Substitutions in a nanobody designed against a HIT family protein

The target was a HIT family protein from the Parcubacteria group, possibly one domain of it: MASNTKEPVHEKREECIFCAIAARSIPAEVVYEDENIIAFLDIHPHAPAHTVVIPKTHAATLLDLPEKDLQPLFTAVKKITRALLAAVAADGMTIGINHGKAAGQAIPHLHVHLMPRFRGDGGGSLHSVVRNVPQEPLEKLAARVRESLQSLS

The starting binder was a nanobody (VHH): QVQLQESGGGLVQAGGSLRLSCAASGQINDDFAIGWFRQAPGKEREFVALILLRDDTTYYADSVQGRFTISRDNAETTVYLQMNSLKPEDTAVYYCAAIFYGNSYEDGRSFYWGQGTQVTVSS

Predicted starting complex, target first:
């Protein structure tokens, strides 16, 4: 399997809004920043303090993010989640990534949504996001997935 | 598709005023912001002012805060930059930009730019 040898960490996309926010060349309501990560409020929020967490390096999806940036990303997600729960007295958090256009990714720069949840907020769970019940037995699908994972190693 | 038509640039004495206009057309909705950037000779393009179409929230660069005012005409999707107390260092090509912040993928582009209009402030 050929791997992508081009490293996103060395490139910024001048026409990418999230790259522009990470460079601070356009304004955003930034709530967190470190060497690798920046987070800001979503301007079309679905919940109080709906936050977007991004790597500063441009990677279109999770598959494009360099391995070294995975830990900084999810360390920041954990820290920011704790802060958001306290800041808005939330009862829980929906944490999610839309991976690719078919899943609703609007901006081709990896971003993790943090959406504070409250009892009675009218929202659903991840089970309500997708409804495409499989027609194949689970055993066959599982075998196919395991084979695919082995071919990547 | 988004099209931007700029007008209002020119030559003005220091301390004077100009008003720039940006008429936006095409598939513009509340998922956009419209604003102004500028580029002086030998410098990188820099942010000047931005207005969010959803709720008219405005942002300004520190260098223009208090002197420039961005506003819009809701009926026509025309955005204005009122530039008061102009200084020679405000001399630049001013670009209108539309920036897509939305959740849906319309054409894959986040930025749309006008052609630019020259503002020259003489001392």
């Amino acid at each position: 399997m050929a791997s992508n040898t081009k490293e996103p960490v060395h490139e910024k996309r001048e026409e990418c809004i999230f790259c522009a926010i990470a460079a601070r060349s356009i304004p955003a309501e930034v709530v967190y920043e470190d060497e690798n990560i920046i987070a800001f409020l979503d301007i079309h929020p679905h919940a109080p303090a709906h936050t977007v967490v991004i790597p500063k390096t441009h990677a279109a999806t999770l598959l494009d993010l360099p391995e070294k940036d995975l830990q900084p990303l999810f360390t920041a997600v954990k820290k920011i989640t704790r802060a958001l729960l306290a800041a808005v007295a939330a009862d829980g958090m929906t944490i999610g990534i839309n991976h690719g256009k078919a899943a609703g990714q609007a901006i081709p720069h990896l971003h993790v949504h943090l959406m504070p949840r409250f009892r009675g907020d009218g929202g659903g769970s991840l089970h309500s996001v997708v409804r495409n019940v499989p027609q194949e037995p689970l055993e066959k699908l599982a075998a196919r997935v395991r084979e695919s994972l082995q071919s990547l190693s | 598709q988004v099209q931007l038509q700029e007008s209002g640039g020119g030559l003005v004495q220091a301390g004077g005023s100009l008003r720039l206009s940006c008429a936006a057309s095409g598939q513009i909705n509340d998922d956009f912001a419209i604003g102004w950037f500028r580029q002086a000779p030998g410098k990188e393009r820099e942010f000047v002012a931005l207005i969010l179409l959803r709720d008219d929230t405005t942002y300004y660069a520190d260098s223009v805060q208090g002197r420039f005012t961005i506003s819009r005409d809701n009926a026509e999707t025309t955005v204005y930059l009122q530039m008061n107390s102009l200084k020679p260092e405000d001399t630049a090509v001013y670009y209108c930009a539309a920036i897509f912040y939305g959740n849906s993928y319309e054409d894959g582009r986040s930025f749309y730019w006008g052609q630019g209009t020259q503002v020259t402030v003489s001392s």

The site included a hydrophobic patch formed by target Ile17, Ile26, Pro27 and Ile43, along with Glu15, Glu29, His44 and the loop around Ala106. The nanobody met it with all three CDRs and with framework residues Phe37 and Phe47. Residues are numbered sequentially along each chain, not by an antibody scheme. The structures and effects on binding are a prediction model's presumably reasonable guesses, and none was measured.

The first mutant combined Y101D and S104G in CDR3. Binder Tyr101 had rested against target Ile17 and Ile43, while Ser104 grazed target Ala106. In summary, predicted binding went sharply downward, and the starting design remained the current lead. The mutant could not be placed on the target with confidence. A carboxylate beside two isoleucines was probably costly, though the glycine may also have loosened the loop.

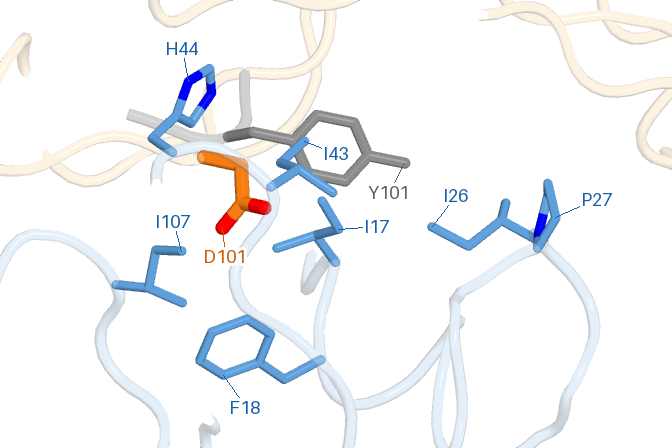
Y101D is shown with the old side chain in gray, the new one in orange, and target residues including Ile17 and Ile43 in blue. Only one of the repeated predictions is pictured each time, with dashes for its possible hydrogen bonds; the text goes by what most predictions agree on, which may be fewer bonds.

Next came Y59L in CDR2 with S110T in CDR3. Binder Tyr59 had lain against target Pro27 and hydrogen-bonded to Glu29, and binder Ser110 had touched target Ile17. Honestly, this mutant looked like a large step backward in the prediction, and it was dropped. No reliable pose emerged. Leucine cannot supply tyrosine's hydrogen bond, and threonine's extra methyl might have crowded target Ile17, so either could have been responsible.

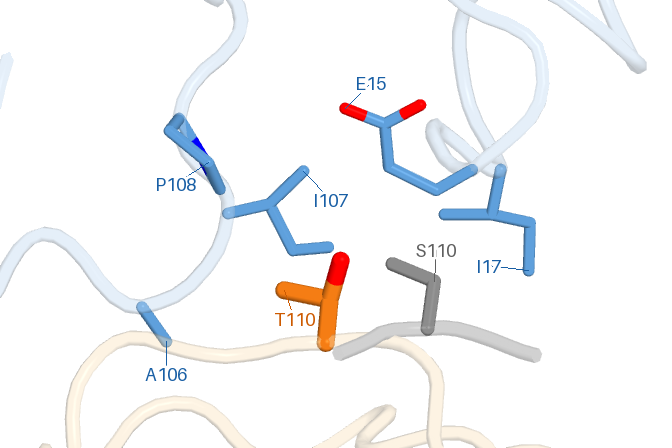
S110T is shown with target Glu15, Ile17 and Ala106 to Pro108.

G102Q and F111Y both altered CDR3. Binder Gly102 had brushed target His44, Ala106 and Ile107, while binder Phe111 had nestled against target Glu15, Ile17, Ala20 and Ile26. When introduced into this binder, the pair severely impaired predicted binding and was not kept. The binding geometry was too uncertain to read. A new hydroxyl may have suited that largely nonpolar surface poorly, or glutamine may have disturbed a turn that favored glycine.

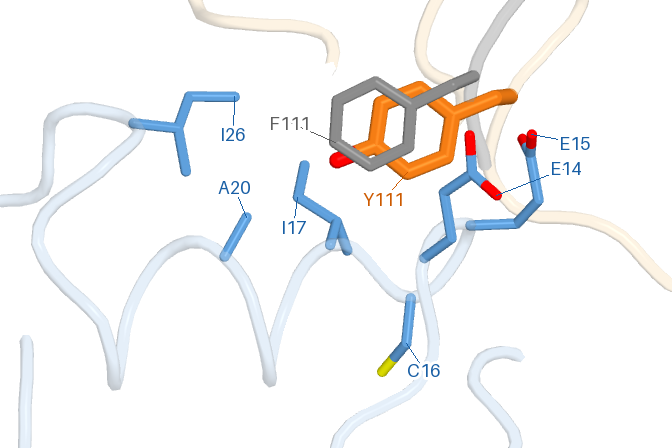
F111Y is shown with target residues including Glu15, Ile17, Ala20 and Ile26.

Y101W and G102L enlarged neighboring binder residues, the tyrosine on target Ile17 and Ile43 and the glycine near target His44. The direction of predicted binding was downward, leaving the current lead unchanged. Binder Trp101 still met both isoleucines, and Leu102 now leaned on target His44. These contacts did not explain the decline, although the added bulk might have strained the loop.

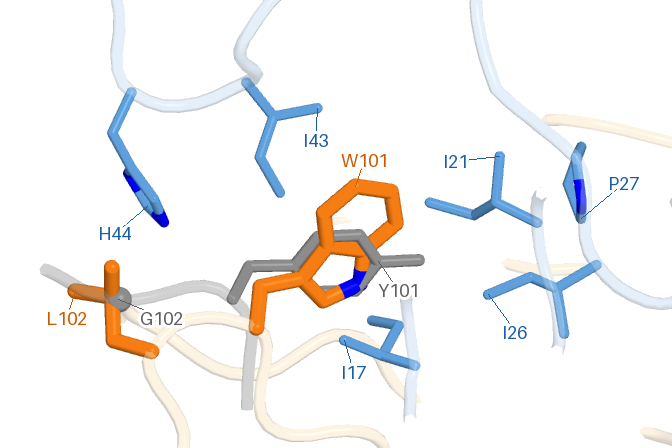
Y101W and G102L are shown with target residues including Ile17, Ile43 and His44.

D31R in CDR1 came with R54V in CDR2. Binder Asp31 and Arg54 had each hydrogen-bonded to target His44, with Asp31 also lying against it. This mutant looked like an improvement in the prediction, and it became the current lead. Binder Arg31 preserved both kinds of contact, Val54 settled against the histidine, and the backbone of Asp30 gained a hydrogen bond to it. Binder Ile99 also reached target Ile26. A histidine ring offers polar edges and a flat face, so pairing hydrogen bonds with a compact nonpolar neighbor plausibly suited it, but neither substitution could be credited alone.

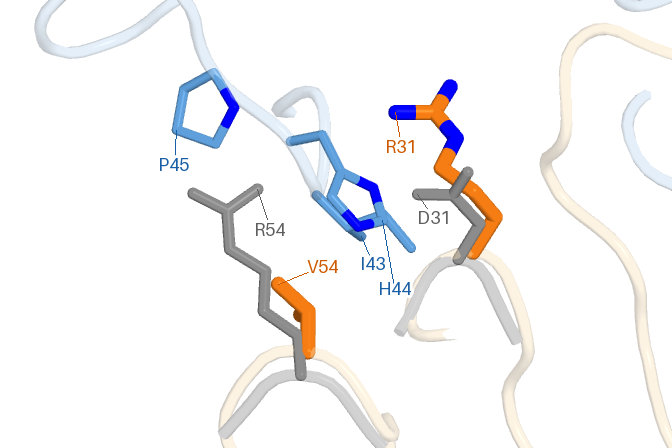
D31R and R54V are shown with target Ile43, His44 and Pro45.

N103T replaced a CDR3 asparagine that had sat against target Ala106. In this binder, the substitution had essentially no effect on predicted binding and was not carried forward. Binder Thr103 only skimmed target Gly104, Gln105 and Ala106, which suggested that the asparagine's closer contact had contributed little.

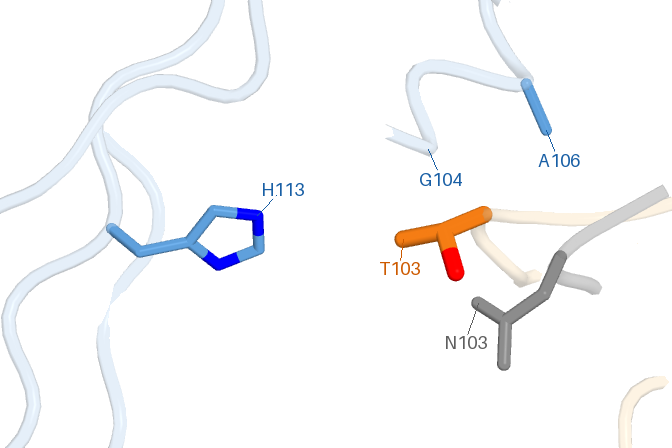
N103T is shown near target Gly104, Ala106 and His113, with the old binder laid onto the new pose.

R31I exchanged the CDR1 arginine that had both touched and hydrogen-bonded to target His44. In short, predicted binding fell steeply, and the arginine stayed. Binder Ile31 found no stable contact, and the bond from the Asp30 backbone to target His44 disappeared. Binder Phe32 and Tyr101 gained contacts, while Tyr59 and Ile99 lost some. Because this substitution came alone, the loss belonged to position 31, where a branched hydrocarbon probably lacked the reach and polarity to engage the histidine.

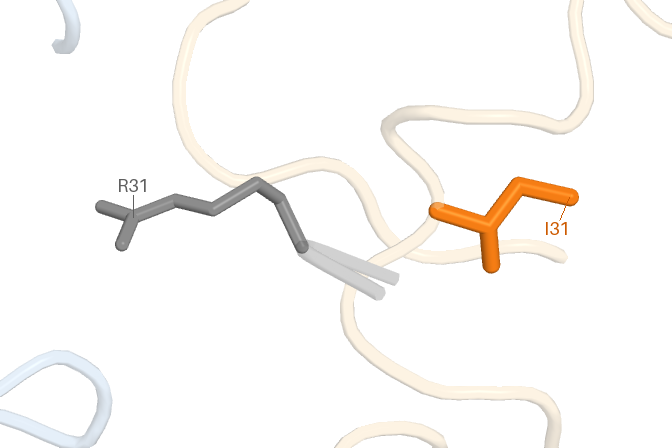
R31I is shown with the old binder laid onto the new pose.

D30S was paired with F111L. Binder Asp30 had held target His44 through its backbone, and binder Phe111 had covered target Glu15, Ile17, Ala20 and Ile26. Frankly, the modelled mutant looked like a major setback, and it was discarded. Binder Ser30 kept the backbone bond, but Leu111 reached only target Glu15, and the pose shifted. Losing the ring's broad hydrophobic contact seemed the likelier cause, though it was not tested separately.

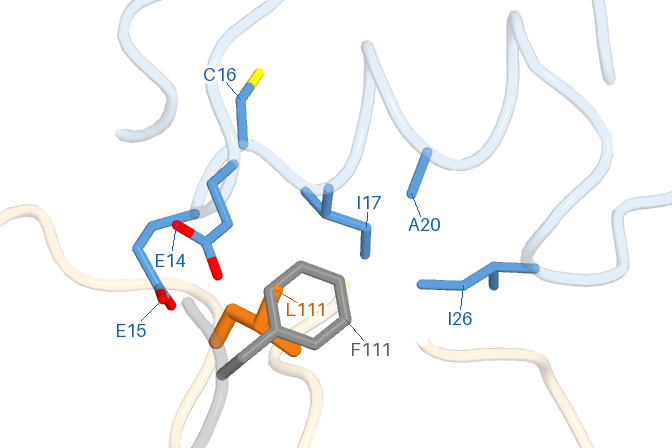
F111L is shown with target residues including Glu15, Ile17, Ala20 and Ile26.

F100R and D107G changed the charge of CDR3. Binder Phe100 had made only glancing contact with target Ile17, and binder Asp107 had no consistent target partner. Once introduced, the substitutions left predicted binding about the same, and the current lead stood. The new residues were just as peripheral, which probably explained the tolerance. Elsewhere, binder Tyr101 gained a hydrogen bond to the backbone of target Pro27 and Phe111 met target Cys16, while binder Asn103 left target Ala106.

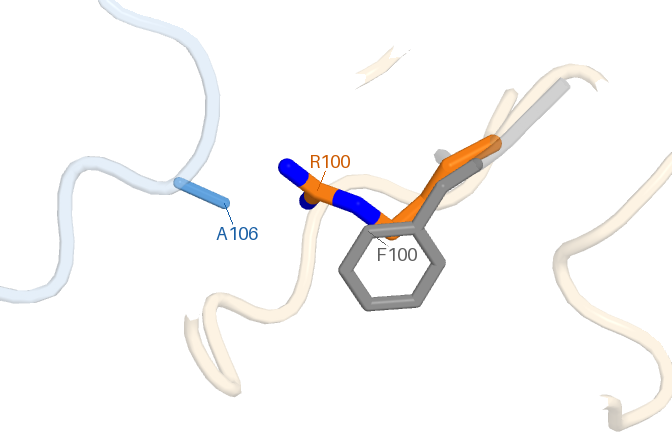
F100R is shown with target Ala106.

D30E and Y101A altered the binder aspartate whose backbone bonded to target His44 and the tyrosine that spanned target Ile17 and Ile43. Predicted binding moved strongly downward, so neither was kept. Binder Glu30 retained the bond, but Ala101 touched only target Ile43. Binder Ser110 and Phe111 gained contacts as Tyr59, Ile99 and Asn103 lost some. A methyl group was presumably too small to bridge the isoleucines, although the glutamate could have contributed.

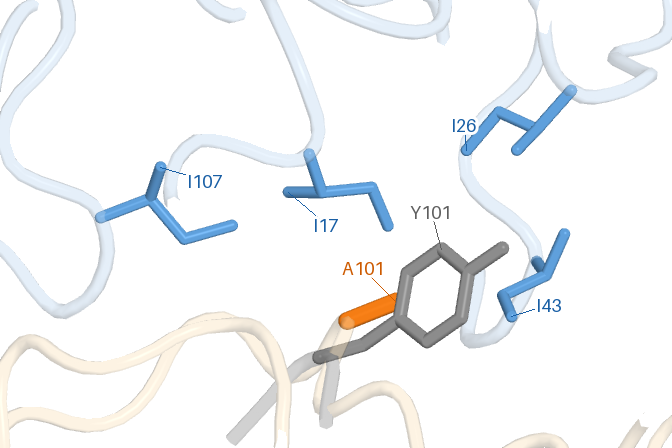
Y101A is shown with target Ile17, Ile26, Ile43 and Ile107.

L50I and V54E both lay in CDR2, where Leu50 had pressed on target Pro27 and Val54 on target His44. In the prediction, this mutant looked like a long step backward, and it was set aside. It had no trustworthy pose to inspect. Glutamate may have spoiled the nonpolar contact with the histidine, or isoleucine's different branching may have fitted the proline poorly.

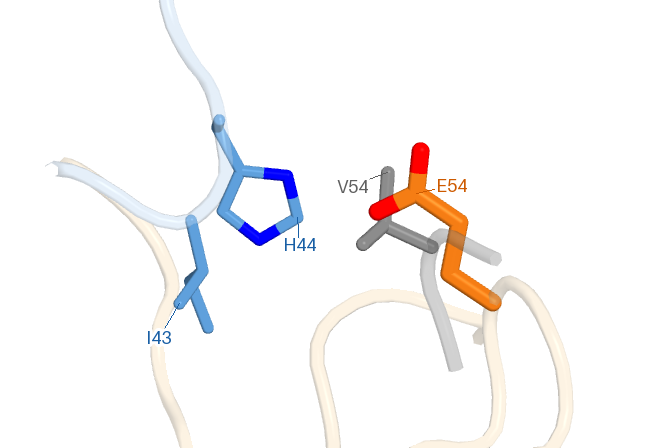
V54E is shown with target Ile43 and His44.

L52F in CDR2 accompanied Y105R in CDR3. Binder Leu52 had touched target Ile43, and binder Tyr105 had lain along target Gln105, Ala106 and Pro108. Together the substitutions impaired predicted binding and were not retained. Binder Phe52 still met target Ile43, whereas binder Arg105 made no lasting contact. The loss of an aromatic ring against that target loop was the more apparent explanation, though not a proven one.

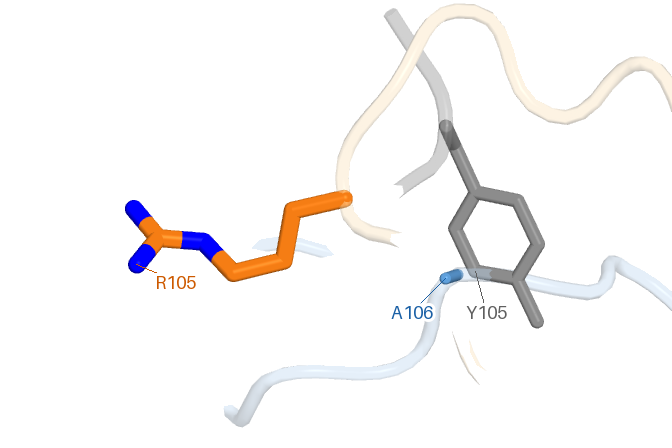
Y105R is shown near target Ala106, with the old binder laid onto the new pose.

I99L swapped isomers in CDR3, where Ile99 had contacted target Ile17 and Ile26. In summary, the direction of predicted binding was upward, and this mutant became the current lead. Binder Leu99 had the same partners, so the contacts alone did not explain the gain. Moving the branch one carbon farther from the backbone may have let it fit more comfortably.

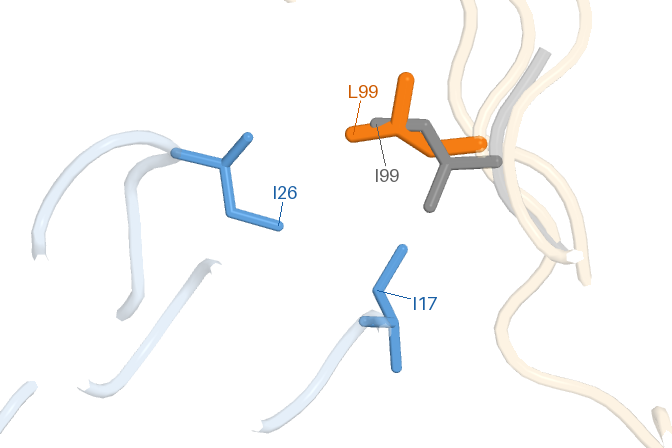
I99L is shown with target Ile17 and Ile26.

V54R restored the original CDR2 arginine, together with Y101W. Binder Val54 had rested on target His44, and Tyr101 on target Ile17 and Ile43. Honestly, the computed result looked like a big step backward, and the current lead held. Binder Arg54 hydrogen-bonded to the backbone of target Ile43 instead of covering His44, while binder Trp101 kept both isoleucines and added target Ile107. Both substitutions had appeared in less favored designs before, so the lost valine contact and the larger ring were each plausible causes.

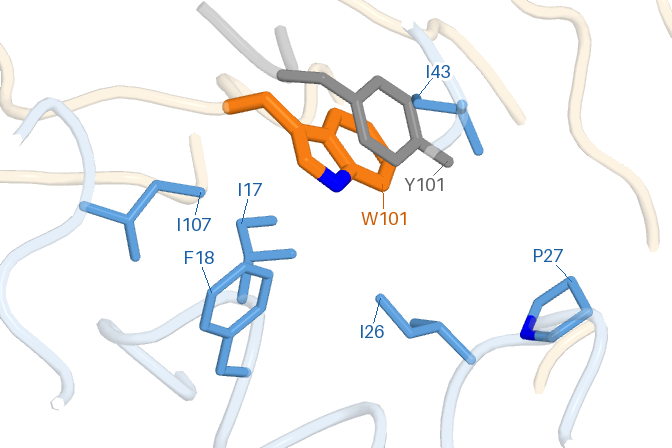
Y101W is shown with target residues including Ile17, Ile43 and Ile107.

D30Q and S104T changed binder residues that interacted through their main chains. In the current lead, Asp30 bonded to target His44, and Ser104 to the backbone of target Ala106. When introduced into this binder, the pair improved predicted binding, and the mutant became the current lead. Binder Gln30 and Thr104 made the same bonds, leaving the gain without an obvious source. Threonine's branching might have steadied CDR3, or removing a charge might have helped CDR1.

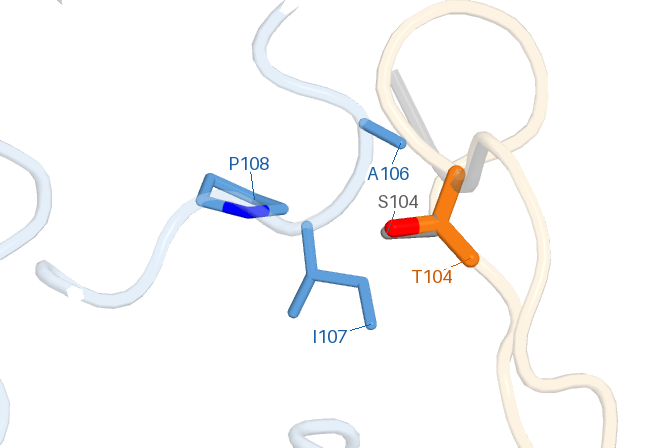
S104T is shown with target Ala106, Ile107 and Pro108.

T104S removed a methyl group from the binder threonine whose backbone paired with target Ala106. Predicted binding turned downward, so threonine stayed. Binder Ser104 only brushed target Ala106 and Pro108, and a salt bridge between binder Glu106 and target Lys101 was lost. This isolated a benefit of threonine, at least alongside binder Gln30. Serine had made the backbone bond earlier, so threonine probably favored that loop shape without being required for it.

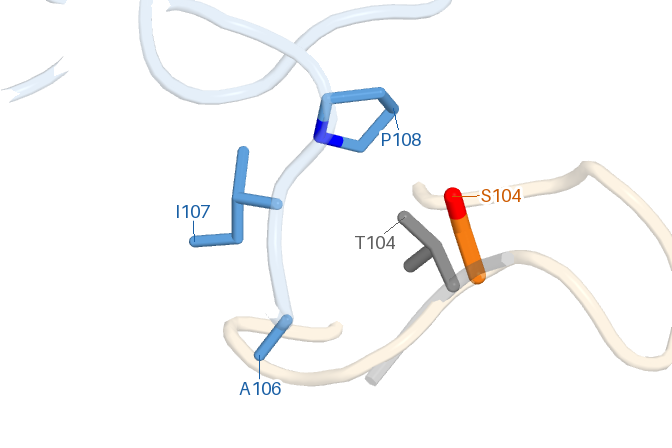
T104S is shown with target Ala106, Ile107 and Pro108.

The best design carried D30Q, D31R, R54V, I99L and S104T, had a confidently modelled interface, and was predicted to bind far better than the start: QVQLQESGGGLVQAGGSLRLSCAASGQINQRFAIGWFRQAPGKEREFVALILLVDDTTYYADSVQGRFTISRDNAETTVYLQMNSLKPEDTAVYYCAALFYGNTYEDGRSFYWGQGTQVTVSS

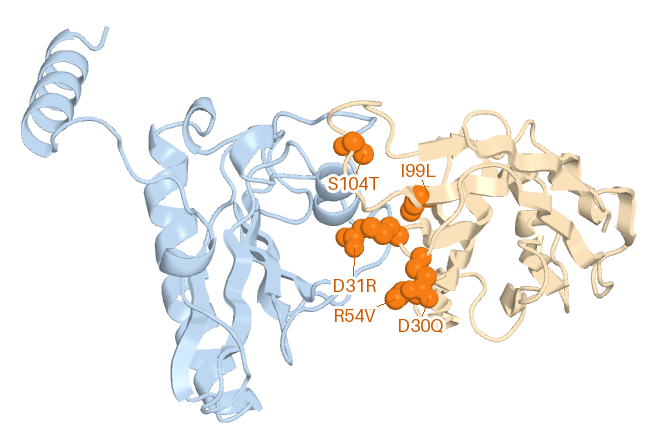
The whole final complex is shown with the target in pale blue, the binder in pale orange, and side chains that differ from the start as orange spheres.

Overall, the predictions favored a binder that covered the target's hydrophobic patch with well-fitted nonpolar and aromatic side chains. Binder Tyr101 spanned target Ile17 and Ile43, Leu99 joined target Ile17 and Ile26, and Phe111 lay on target Glu15 and Ile17. Binder Phe37, Phe47, Leu50 and Leu52 completed the cover, with Tyr59 adding a hydrogen bond to target Glu29. Around target His44, the favored combination was arginine at binder position 31, valine at 54 and a backbone hydrogen bond from 30. The target loop around Ala106 was best served by binder Thr104 and an aromatic Tyr105, with binder Glu106 paired to target Lys101.

The predictions argued directly against isoleucine at binder position 31 and serine at 104, and preferred leucine to isoleucine at 99. Less certainly, because the substitutions came in pairs, they discouraged making binder Tyr101 charged, smaller or larger, replacing Phe111, Tyr59 or Tyr105, enlarging Gly102, and placing a charge at 54. Binder positions 100, 103 and 107 tolerated the substitutions tried, but offered no predicted gain.